Reading an interface through its edits: a nanobody against a CusF-type protein

A tryptophan in a surface loop, with methionines close by in sequence, marks out the site studied here. It belongs to the cation efflux system protein CusF from unclassified Variovorax, and in CusF proteins residues of these two kinds help to hold copper or silver ions. For a binder, they offer a broad, greasy surface. The binder is a nanobody, a single antibody domain that reaches its target mainly through three loops, CDR1, CDR2 and CDR3.

Target sequence: MAEGKVESVEPDSITISHGPVPSLKWPSMTMGFSKPDANAFAEVKPGDTVRFEFKEGGPMGYELLTVQRVQPGAKQ
Starting binder sequence: EVQLVESGGGLVEAGGSLRLSCVASGLTSPIAVVAWFRQVPGQEREFVSHIIVENDRIYYADSVKGRFTISRDNAKNAMYLQMNELKPDDTAVYYCAAKIMRRIGGGDYRMEDFWGQGTQVTVSS

Computed backbone of the complex, before any changes:
Amino acid sequence: MAEGKVESVEPDSITISHGPVPSLKWPSMTMGFSKPDANAFAEVKPGDTVRFEFKEGGPMGYELLTVQRVQPGAKQ
Amino acid sequence: EVQLVESGGGLVEAGGSLRLSCVASGLTSPIAVVAWFRQVPGQEREFVSHIIVENDRIYYADSVKGRFTISRDNAKNAMYLQMNELKPDDTAVYYCAAKIMRRIGGGDYRMEDFWGQGTQVTVSS
Repeated sequence: MAEGKVESVEPDSITISHGPVPSLKWPSMTMGFSKPDANAFAEVKPGDTVRFEFKEGGPMGYELLTVQRVQPGAKQ
Repeated sequence: EVQLVESGGGLVEAGGSLRLSCVASGLTSPIAVVAWFRQVPGQEREFVSHIIVENDRIYYADSVKGRFTISRDNAKNAMYLQMNELKPDDTAVYYCAAKIMRRIGGGDYRMEDFWGQGTQVTVSS
């Protein structure tokens, strides 16, 4: 499970500025993740903070499994 | 600036073989993923194969598994697609692609996708 802020949403991908992913030795960074289909995660919008999971094996190597919006201010 | 250039496309009879090459230039950072896609005019771009460089895992689309082989040569910054037992349905423009991590200043990183211009493969029956 990783967390980040959505930078953009495209028909086939979502770009997320996310925190480190230690299991892959990734620093905090911005990258695109493939969607499993064009209708997936339709409520996700640029500017949202999300928690998400992904796997290897999408067309460009990484594909989203789950994306959940974190409500702004809900845990302040 | 990063450029990817494909070569090796052409006309081939069904059952024949072709080897595509993709050479990267302008690299200042490691490549994370190398991939081949193909596109028939009027259709969406289709995944063919990729390598996850970190662990050298290779994935193929079911339609090409057992006939195509992806490989890379780190010393030449090159990626290859060996296509055997070609079928008319393999006719398409083939694109190489790379996912590359770049440092964008201030200690921040961005992983970006780069695409070649494509090479035509035509398989006659």

Residues are numbered sequentially along each chain, not by an antibody scheme. The structures, and every effect on binding, are a prediction model's reasonable guesses; nothing here has been measured.

The tryptophan is W26 of the target. Around it lie L24, P27, M29 and M31, with Y62 also within the site. A second region contains the acidic E56, the glycines G57, G58 and G61, and the pair P59 and M60. In the starting model, the binder's CDR2 lies mostly over this second region, while CDR3 covers P27, M29, T30 and M60. Each mutant below is built on the best design so far, and its edits are kept only if it is predicted to improve on that design.

The first mutant is I52R+R110V. In the binder's CDR2, I52 rests against target G61. In CDR3, R110 forms a salt bridge with target E7 and lies against T30. Under the I52R+R110V variant, interaction with the target is predicted to be favoured, so both edits are carried forward. R52 now forms a salt bridge with E56 and hydrogen bonds to the backbone of G58 and G61, while V110 makes only light contact with M29 and T30. A likely reason is that a positive side chain suits the acidic E56 better than a greasy one does, although the pair was tested together and the credit cannot be divided.

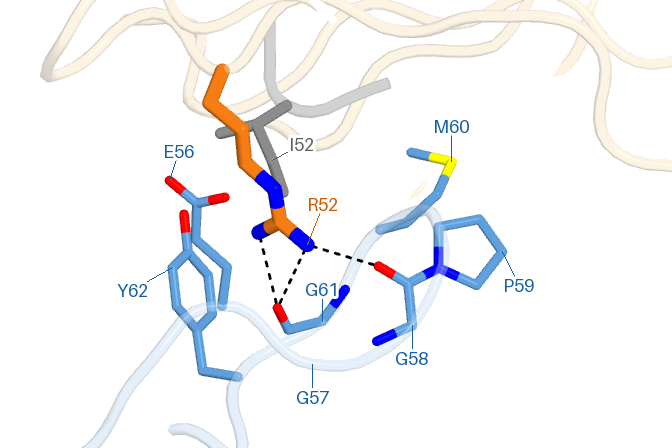
Close-up of I52R, with the old side chain in grey, the new one in orange and target residues, including E56, G58 and G61, in blue. In every panel, a dashed line is a polar contact in that particular model; a bond that most other predictions lack is treated as absent in the text.

The next mutant is E54R. E54, also in CDR2, touches target L24 and hydrogen-bonds to Y62, but its negative charge lies close to that of E56. With E54R, binding is predicted to come out weaker than for the best design so far, and the edit is dropped. R54 still touches L24 and gains a salt bridge with E56, yet the hydrogen bond to Y62 is gone. That loss may be what matters, since E56 already has a positive partner in R52.

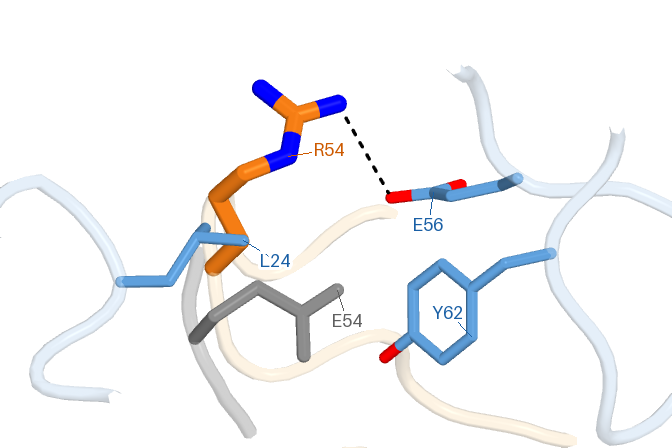
Close-up of E54R, with target residues L24, E56 and Y62.

K99R comes next. K99, in CDR3, lies against target M60 and hydrogen-bonds to its backbone. With K99R in place, the binder plausibly binds the target worse, according to the prediction, and K99 stays. Both side chains are positively charged, so charge alone does not account for the result. The model does not place R99 with confidence, and the contacts offer no firm explanation.

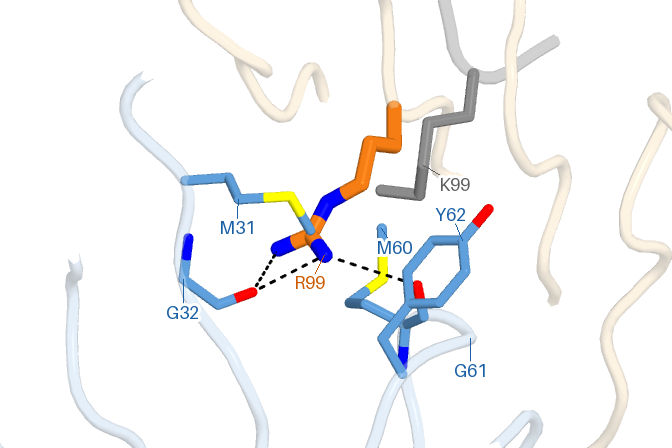
Close-up of K99R, with target residues including M60, G61 and Y62.

The next mutant, N55Y, returns to CDR2, where N55 hydrogen-bonds to target E56. Under the N55Y variant, interaction with the target is predicted to be favoured, and the edit is carried forward. Y55 lies against both L24 and E56. Nearby, the binder's E54 now touches W26 and Y62, and K99 also reaches Y62. The likely gain is one of size and aromaticity: tyrosine can cover more of this surface than the small, polar asparagine.

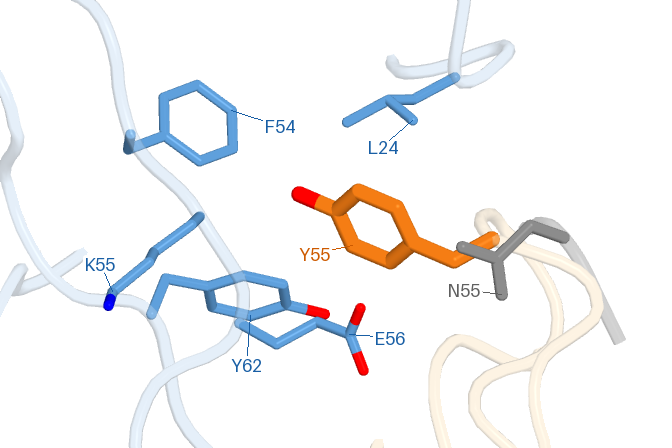
Close-up of N55Y, with target residues including L24, E56 and Y62.

D108Y+M111E changes two CDR3 positions. D108 makes slight contact with target S28, whereas M111 is well buried against W26, M29, M31 and Y62. With D108Y+M111E, binding is predicted to come out far weaker than for the best design so far, and neither edit is kept. The model gives no dependable position for either new side chain. A charged glutamate would be a poor match for the greasy surface around M111, which may explain much of the loss, but the two edits are not separated here.

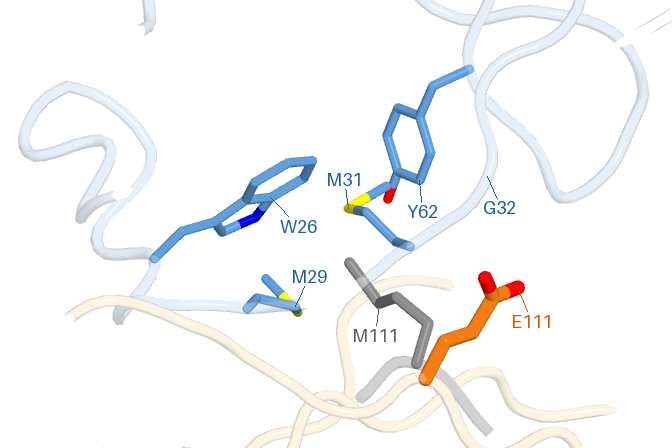
Close-up of M111E, laid onto the earlier design's pose, with target residues including W26, M29, M31 and Y62.

The next mutant is D113E. D113, in CDR3, has only a light contact with target M60. With D113E in place, the binder plausibly binds the target about the same, by the model's estimate, and D113 is retained. E113 touches M60 just as lightly, although K99 loses its hydrogen bond to the M60 backbone and its contact with Y62. The edit keeps the negative charge and adds little length, which fits a small effect.

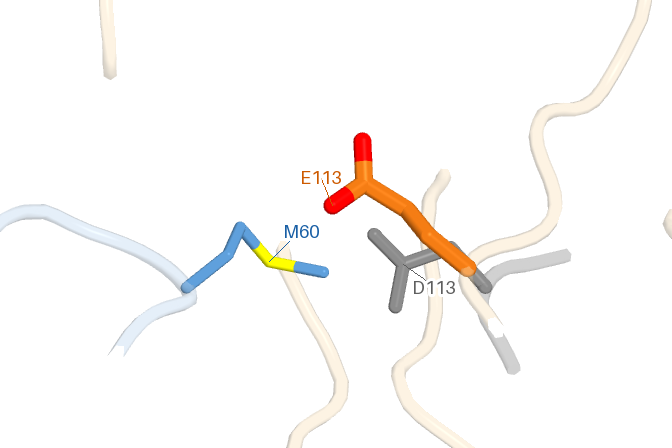
Close-up of D113E, with target residue M60.

Y55H tests the new tyrosine, which lies against target L24 and E56. Under the Y55H variant, interaction with the target is predicted to be disfavoured, and Y55 stays. H55 makes only glancing contact with the same two residues. E54 also loses its contacts with W26 and Y62, and K99 its contact with Y62. Histidine is aromatic too, but smaller and more polar, so it probably covers this surface less well.

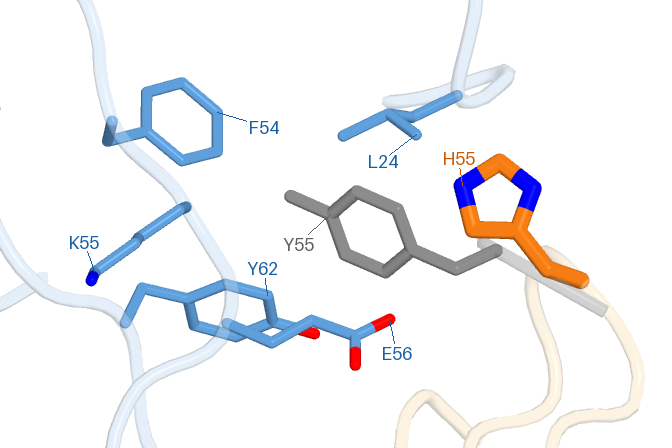
Close-up of Y55H, with target residues including L24, E56 and Y62.

In H50N, the edit falls at the start of CDR2. H50 hydrogen-bonds to the backbone of target P59 and also rests against that proline. With H50N, binding is predicted to come out stronger than for the best design so far, and the edit is carried forward. N50 keeps the hydrogen bond but gives up the contact with the proline ring. The smaller side chain may satisfy the same polar partner with less crowding, though the contacts themselves show no clear gain.

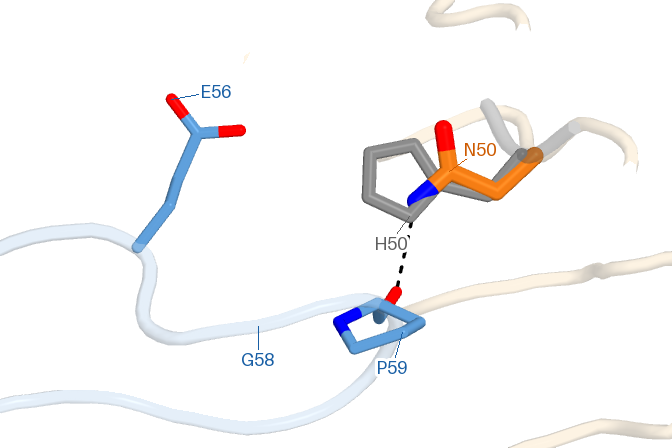
Close-up of H50N, with target residues E56, G58 and P59.

D108N takes up one of the earlier CDR3 positions alone. D108 still makes only slight contact with target S28. With D108N in place, the binder plausibly binds the target about the same, again as a prediction, and D108 is retained. N108 appears to do much more: it touches M29 and hydrogen-bonds to the M29 backbone and to T30. Why these contacts bring no predicted benefit is not clear from the model, a reminder that added hydrogen bonds do not guarantee tighter binding.

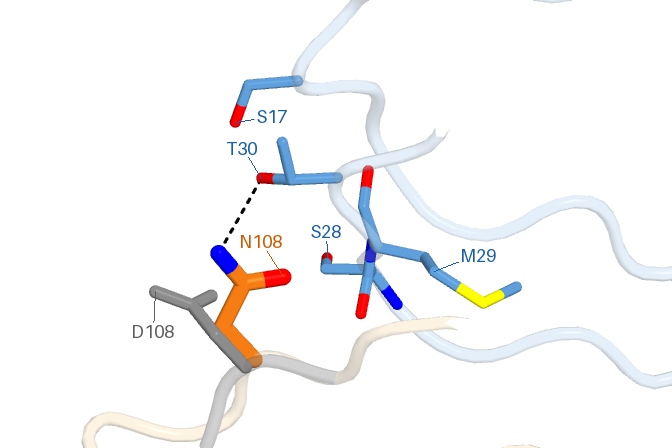
Close-up of D108N, with target residues S17, S28, M29 and T30.

Y55L replaces the CDR2 tyrosine with a greasy, non-aromatic residue. In the current best design, Y55 touches target L24, E56 and Y62. Under the Y55L variant, interaction with the target is predicted to be disfavoured, and Y55 stays. L55 keeps L24 and E56 but loses Y62, and M111 loses its contact with Y62 as well. Greasiness alone seems not to be enough here; the larger aromatic side chain probably offers more contact.

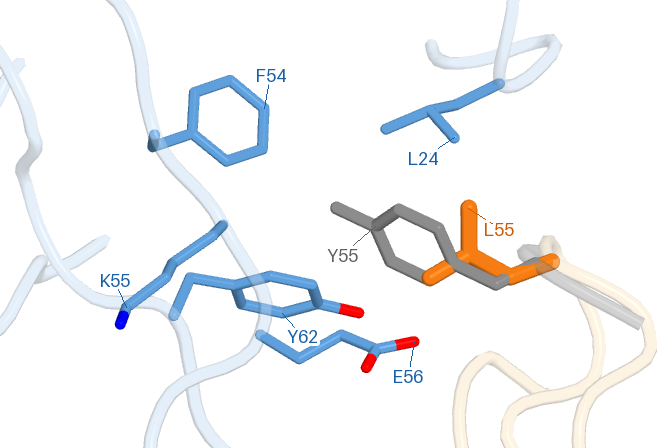
Close-up of Y55L, with target residues including L24, E56 and Y62.

The next mutant is R52Y. R52 forms a salt bridge with target E56, lies against E56 and M60, and hydrogen-bonds to the backbone of G58 and G61. With R52Y, binding is predicted to come out far weaker than for the best design so far, and R52 is kept. Y52 still has plenty to touch: it lies against E56, G61 and Y62 and hydrogen-bonds to the backbone of G57, G58 and G61. What it lacks is a positive charge to pair with E56, the likeliest reason for the loss. E54 also loses its hydrogen bond to Y62.

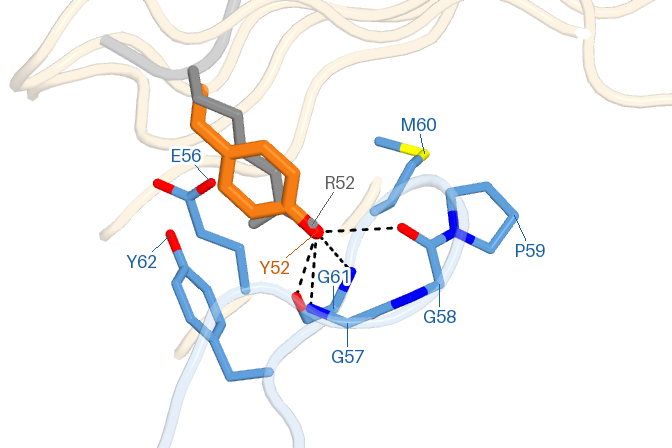
Close-up of R52Y, with target residues including E56, G58, M60 and G61.

R52P acts at the same position, where the arginine holds E56 and the glycine backbone as before. With R52P in place, the binder plausibly binds the target much worse, according to the prediction, and R52 is kept. The model finds no reliable position for P52. Proline has neither a charge for E56 nor a side chain able to hydrogen-bond to the glycines, which agrees with a large loss.

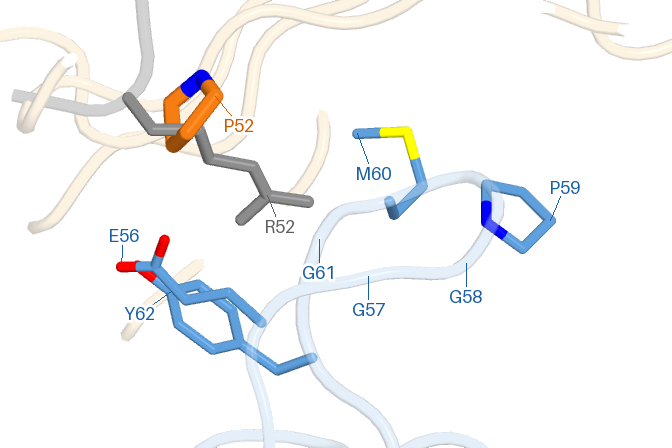
Close-up of R52P, with target residues including E56, G58, M60 and G61.

R52I+Y55H changes two CDR2 positions together. R52 makes the contacts just described, and Y55 lies against target L24, E56 and Y62. Under the R52I+Y55H variant, interaction with the target is predicted to be strongly disfavoured, and neither edit is kept. I52 touches E56 and G61 without a salt bridge, while H55 keeps only a hydrogen bond to E56. Loss of the charge pair is again a likely cause, but this mutant cannot say how much each edit contributes.

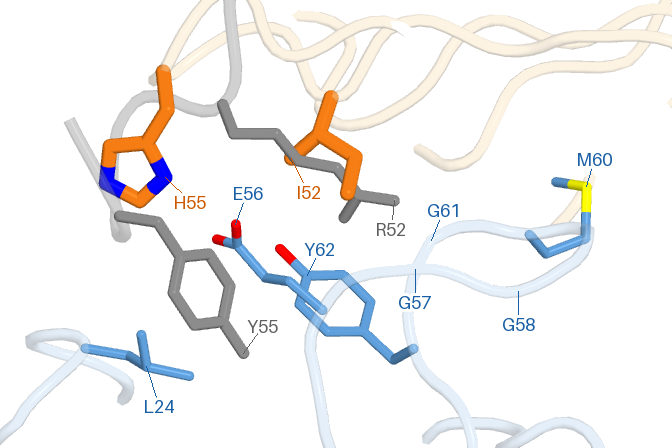
Close-up of R52I+Y55H, with target residues including L24, E56, G58 and Y62.

A32P moves to CDR1, where A32 has a light contact with target Y62. With A32P, binding is predicted to come out weaker than for the best design so far, and A32 stays. P32 touches Y62 just as lightly. Elsewhere, R52 gains a hydrogen bond to the G57 backbone and M111 a backbone-to-backbone one with T30, while M111 loses its contact with Y62. These mixed changes do not explain the result; proline's rigid backbone may suit the loop poorly.

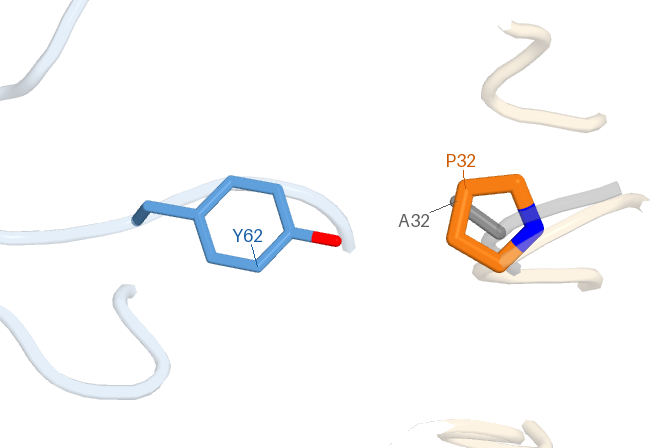
Close-up of A32P, with target residue Y62.

E54D shortens an acidic side chain in CDR2. E54 lies against target L24, W26 and Y62 and hydrogen-bonds to Y62. With E54D in place, the binder plausibly binds the target better, as predicted, and the edit is carried forward. D54 still touches L24 and Y62, and now hydrogen-bonds to both W26 and Y62. The shorter acid probably keeps the useful polarity in a more compact form.

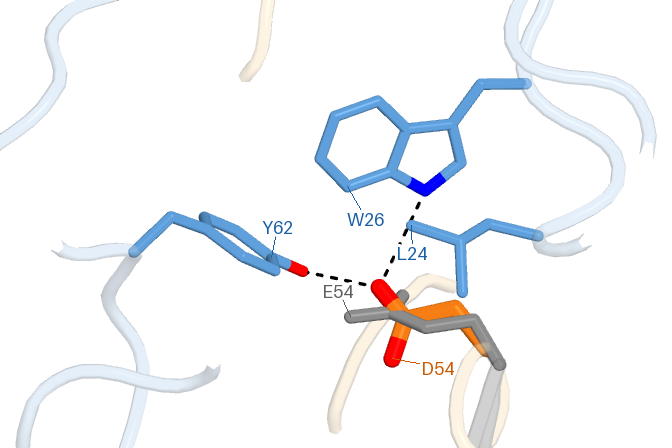
Close-up of E54D, with target residues L24, W26 and Y62.

D54Y+Y109S spans two loops. D54, in CDR2, makes the contacts just described. Y109, in CDR3, lies against target P27 and M29, and its backbone hydrogen-bonds with the backbone of S28 and T30. Under the D54Y+Y109S variant, interaction with the target is predicted to be strongly disfavoured, and neither edit is kept. Y54 touches L24 and K25 but has no hydrogen bond to W26 or Y62. S109 keeps only the backbone link to T30, and the salt bridge between R52 and E56 also disappears. Lost polar contacts at 54 and lost bulk at 109 could both contribute.

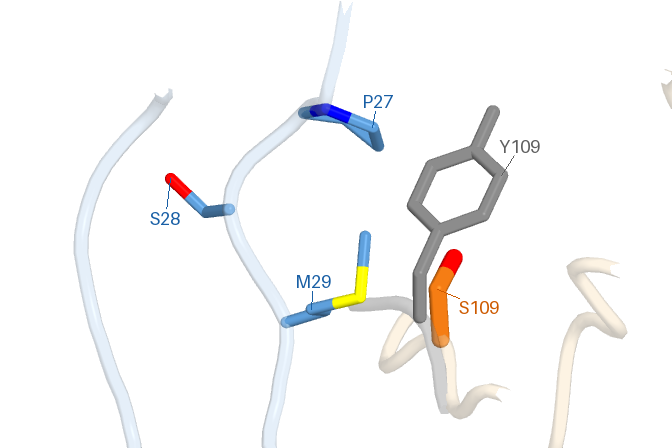
Close-up of Y109S, with target residues P27, S28 and M29.

The next mutant is R57Y. R57, in CDR2, forms a second salt bridge with target E56, alongside that of R52. With R57Y, binding is predicted to come out weaker than for the best design so far, and R57 stays. Y57 only grazes E56. The likely reason is the loss of a positive charge beside an acidic residue.

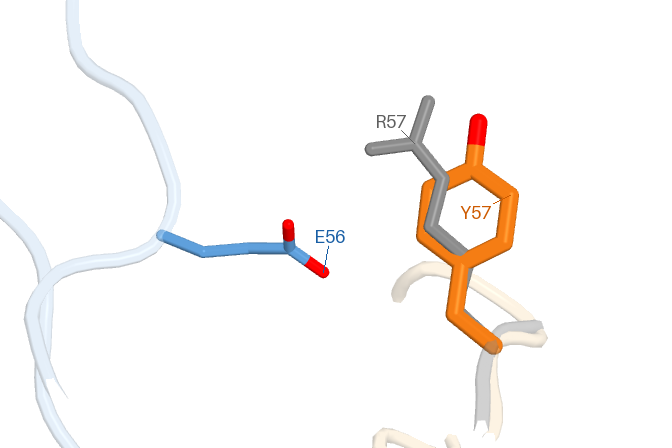
Close-up of R57Y, with target residue E56.

V33I+Y109K pairs a CDR1 edit with one in CDR3. V33 rests against target M60, and Y109 lies against P27 and M29 with backbone links to S28 and T30. With V33I+Y109K in place, the binder plausibly binds the target worse, by prediction, and neither edit is kept. I33 touches M60 and adds Y62; K109 still touches P27 and M29 but loses the backbone link to S28. R52 and the binder's A35 also lose contact with M60. A charged lysine may suit the greasy P27 and M29 less well than tyrosine does, but the edits are not separated.

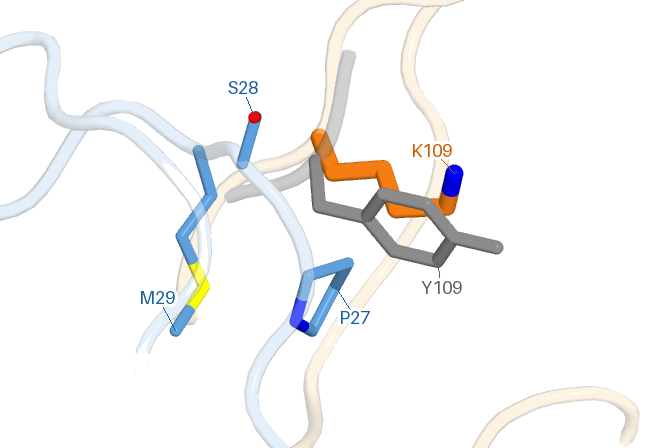
Close-up of Y109K, with target residues P27, S28 and M29.

R52A cuts the CDR2 arginine back to a methyl group. R52 has its salt bridge with target E56, its contact with M60 and its hydrogen bonds to the G58 and G61 backbone. Under the R52A variant, interaction with the target is predicted to be strongly disfavoured, and R52 is kept. A52 has no lasting contact with the target, and D54 loses its hydrogen bond to W26 and its contact with Y62. Alanine is too small and uncharged to replace what arginine does here.

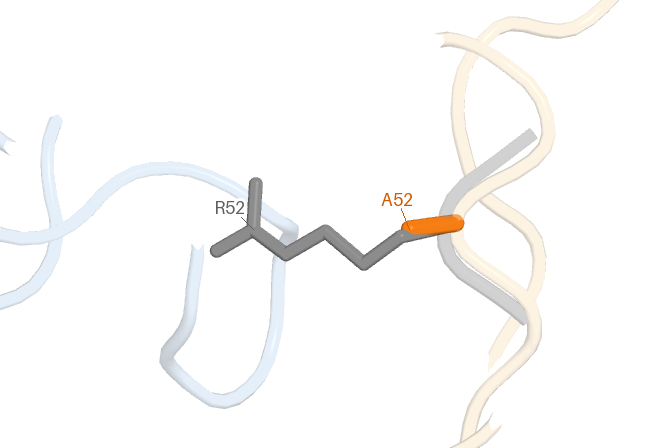
Close-up of R52A, with the old binder laid onto the new pose; no target residue is close enough to be drawn.

The overall best design is therefore the one carrying I52R, R110V, N55Y, H50N and E54D, and it is predicted to bind far better than the starting binder.

Final binder sequence: EVQLVESGGGLVEAGGSLRLSCVASGLTSPIAVVAWFRQVPGQEREFVSNIRVDYDRIYYADSVKGRFTISRDNAKNAMYLQMNELKPDDTAVYYCAAKIMRRIGGGDYVMEDFWGQGTQVTVSS

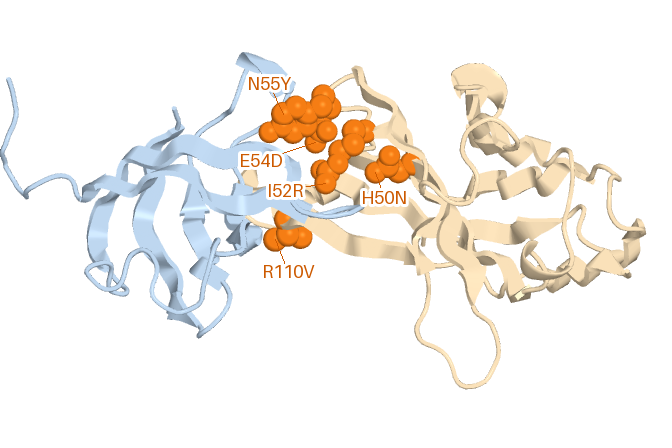
The whole final complex, with the target in pale blue, the binder in pale orange and the side chains that differ from the start as orange spheres.

What does this target want from a binder? The predictions favour, above all, a positive charge facing E56. Arginine at binder position 52 is the clearest case: tyrosine, proline and alanine each bring a large predicted loss, even though tyrosine keeps many contacts. Arginine at 57 supports it. More positive charge is not always better, however, since arginine at 54 is disfavoured. That position calls for a short acidic side chain, with hydrogen bonds to W26 and Y62.

Position 55 wants a large aromatic residue over L24, E56 and Y62; tyrosine is preferred to asparagine, histidine and leucine. At 50, a small polar asparagine that reaches the P59 backbone is favoured over histidine. Lysine is preferred to arginine at 99, near M60, for reasons the contacts leave open.

Along W26, P27, M29 and M31, the model places M111 and Y109 of CDR3. Keeping a greasy residue at 111 and an aromatic one at 109 looks sensible, and introducing charge there looks risky, but both positions were changed only alongside others, so this advice is tentative. The same doubt covers valine at 110. Positions 108 and 113 tolerate the small changes D108N and D113E, while proline at 32 is best avoided. In short, the predictions favour matching charge at E56, broad aromatic cover beside it, and compact polar groups where the target offers hydrogen bonds.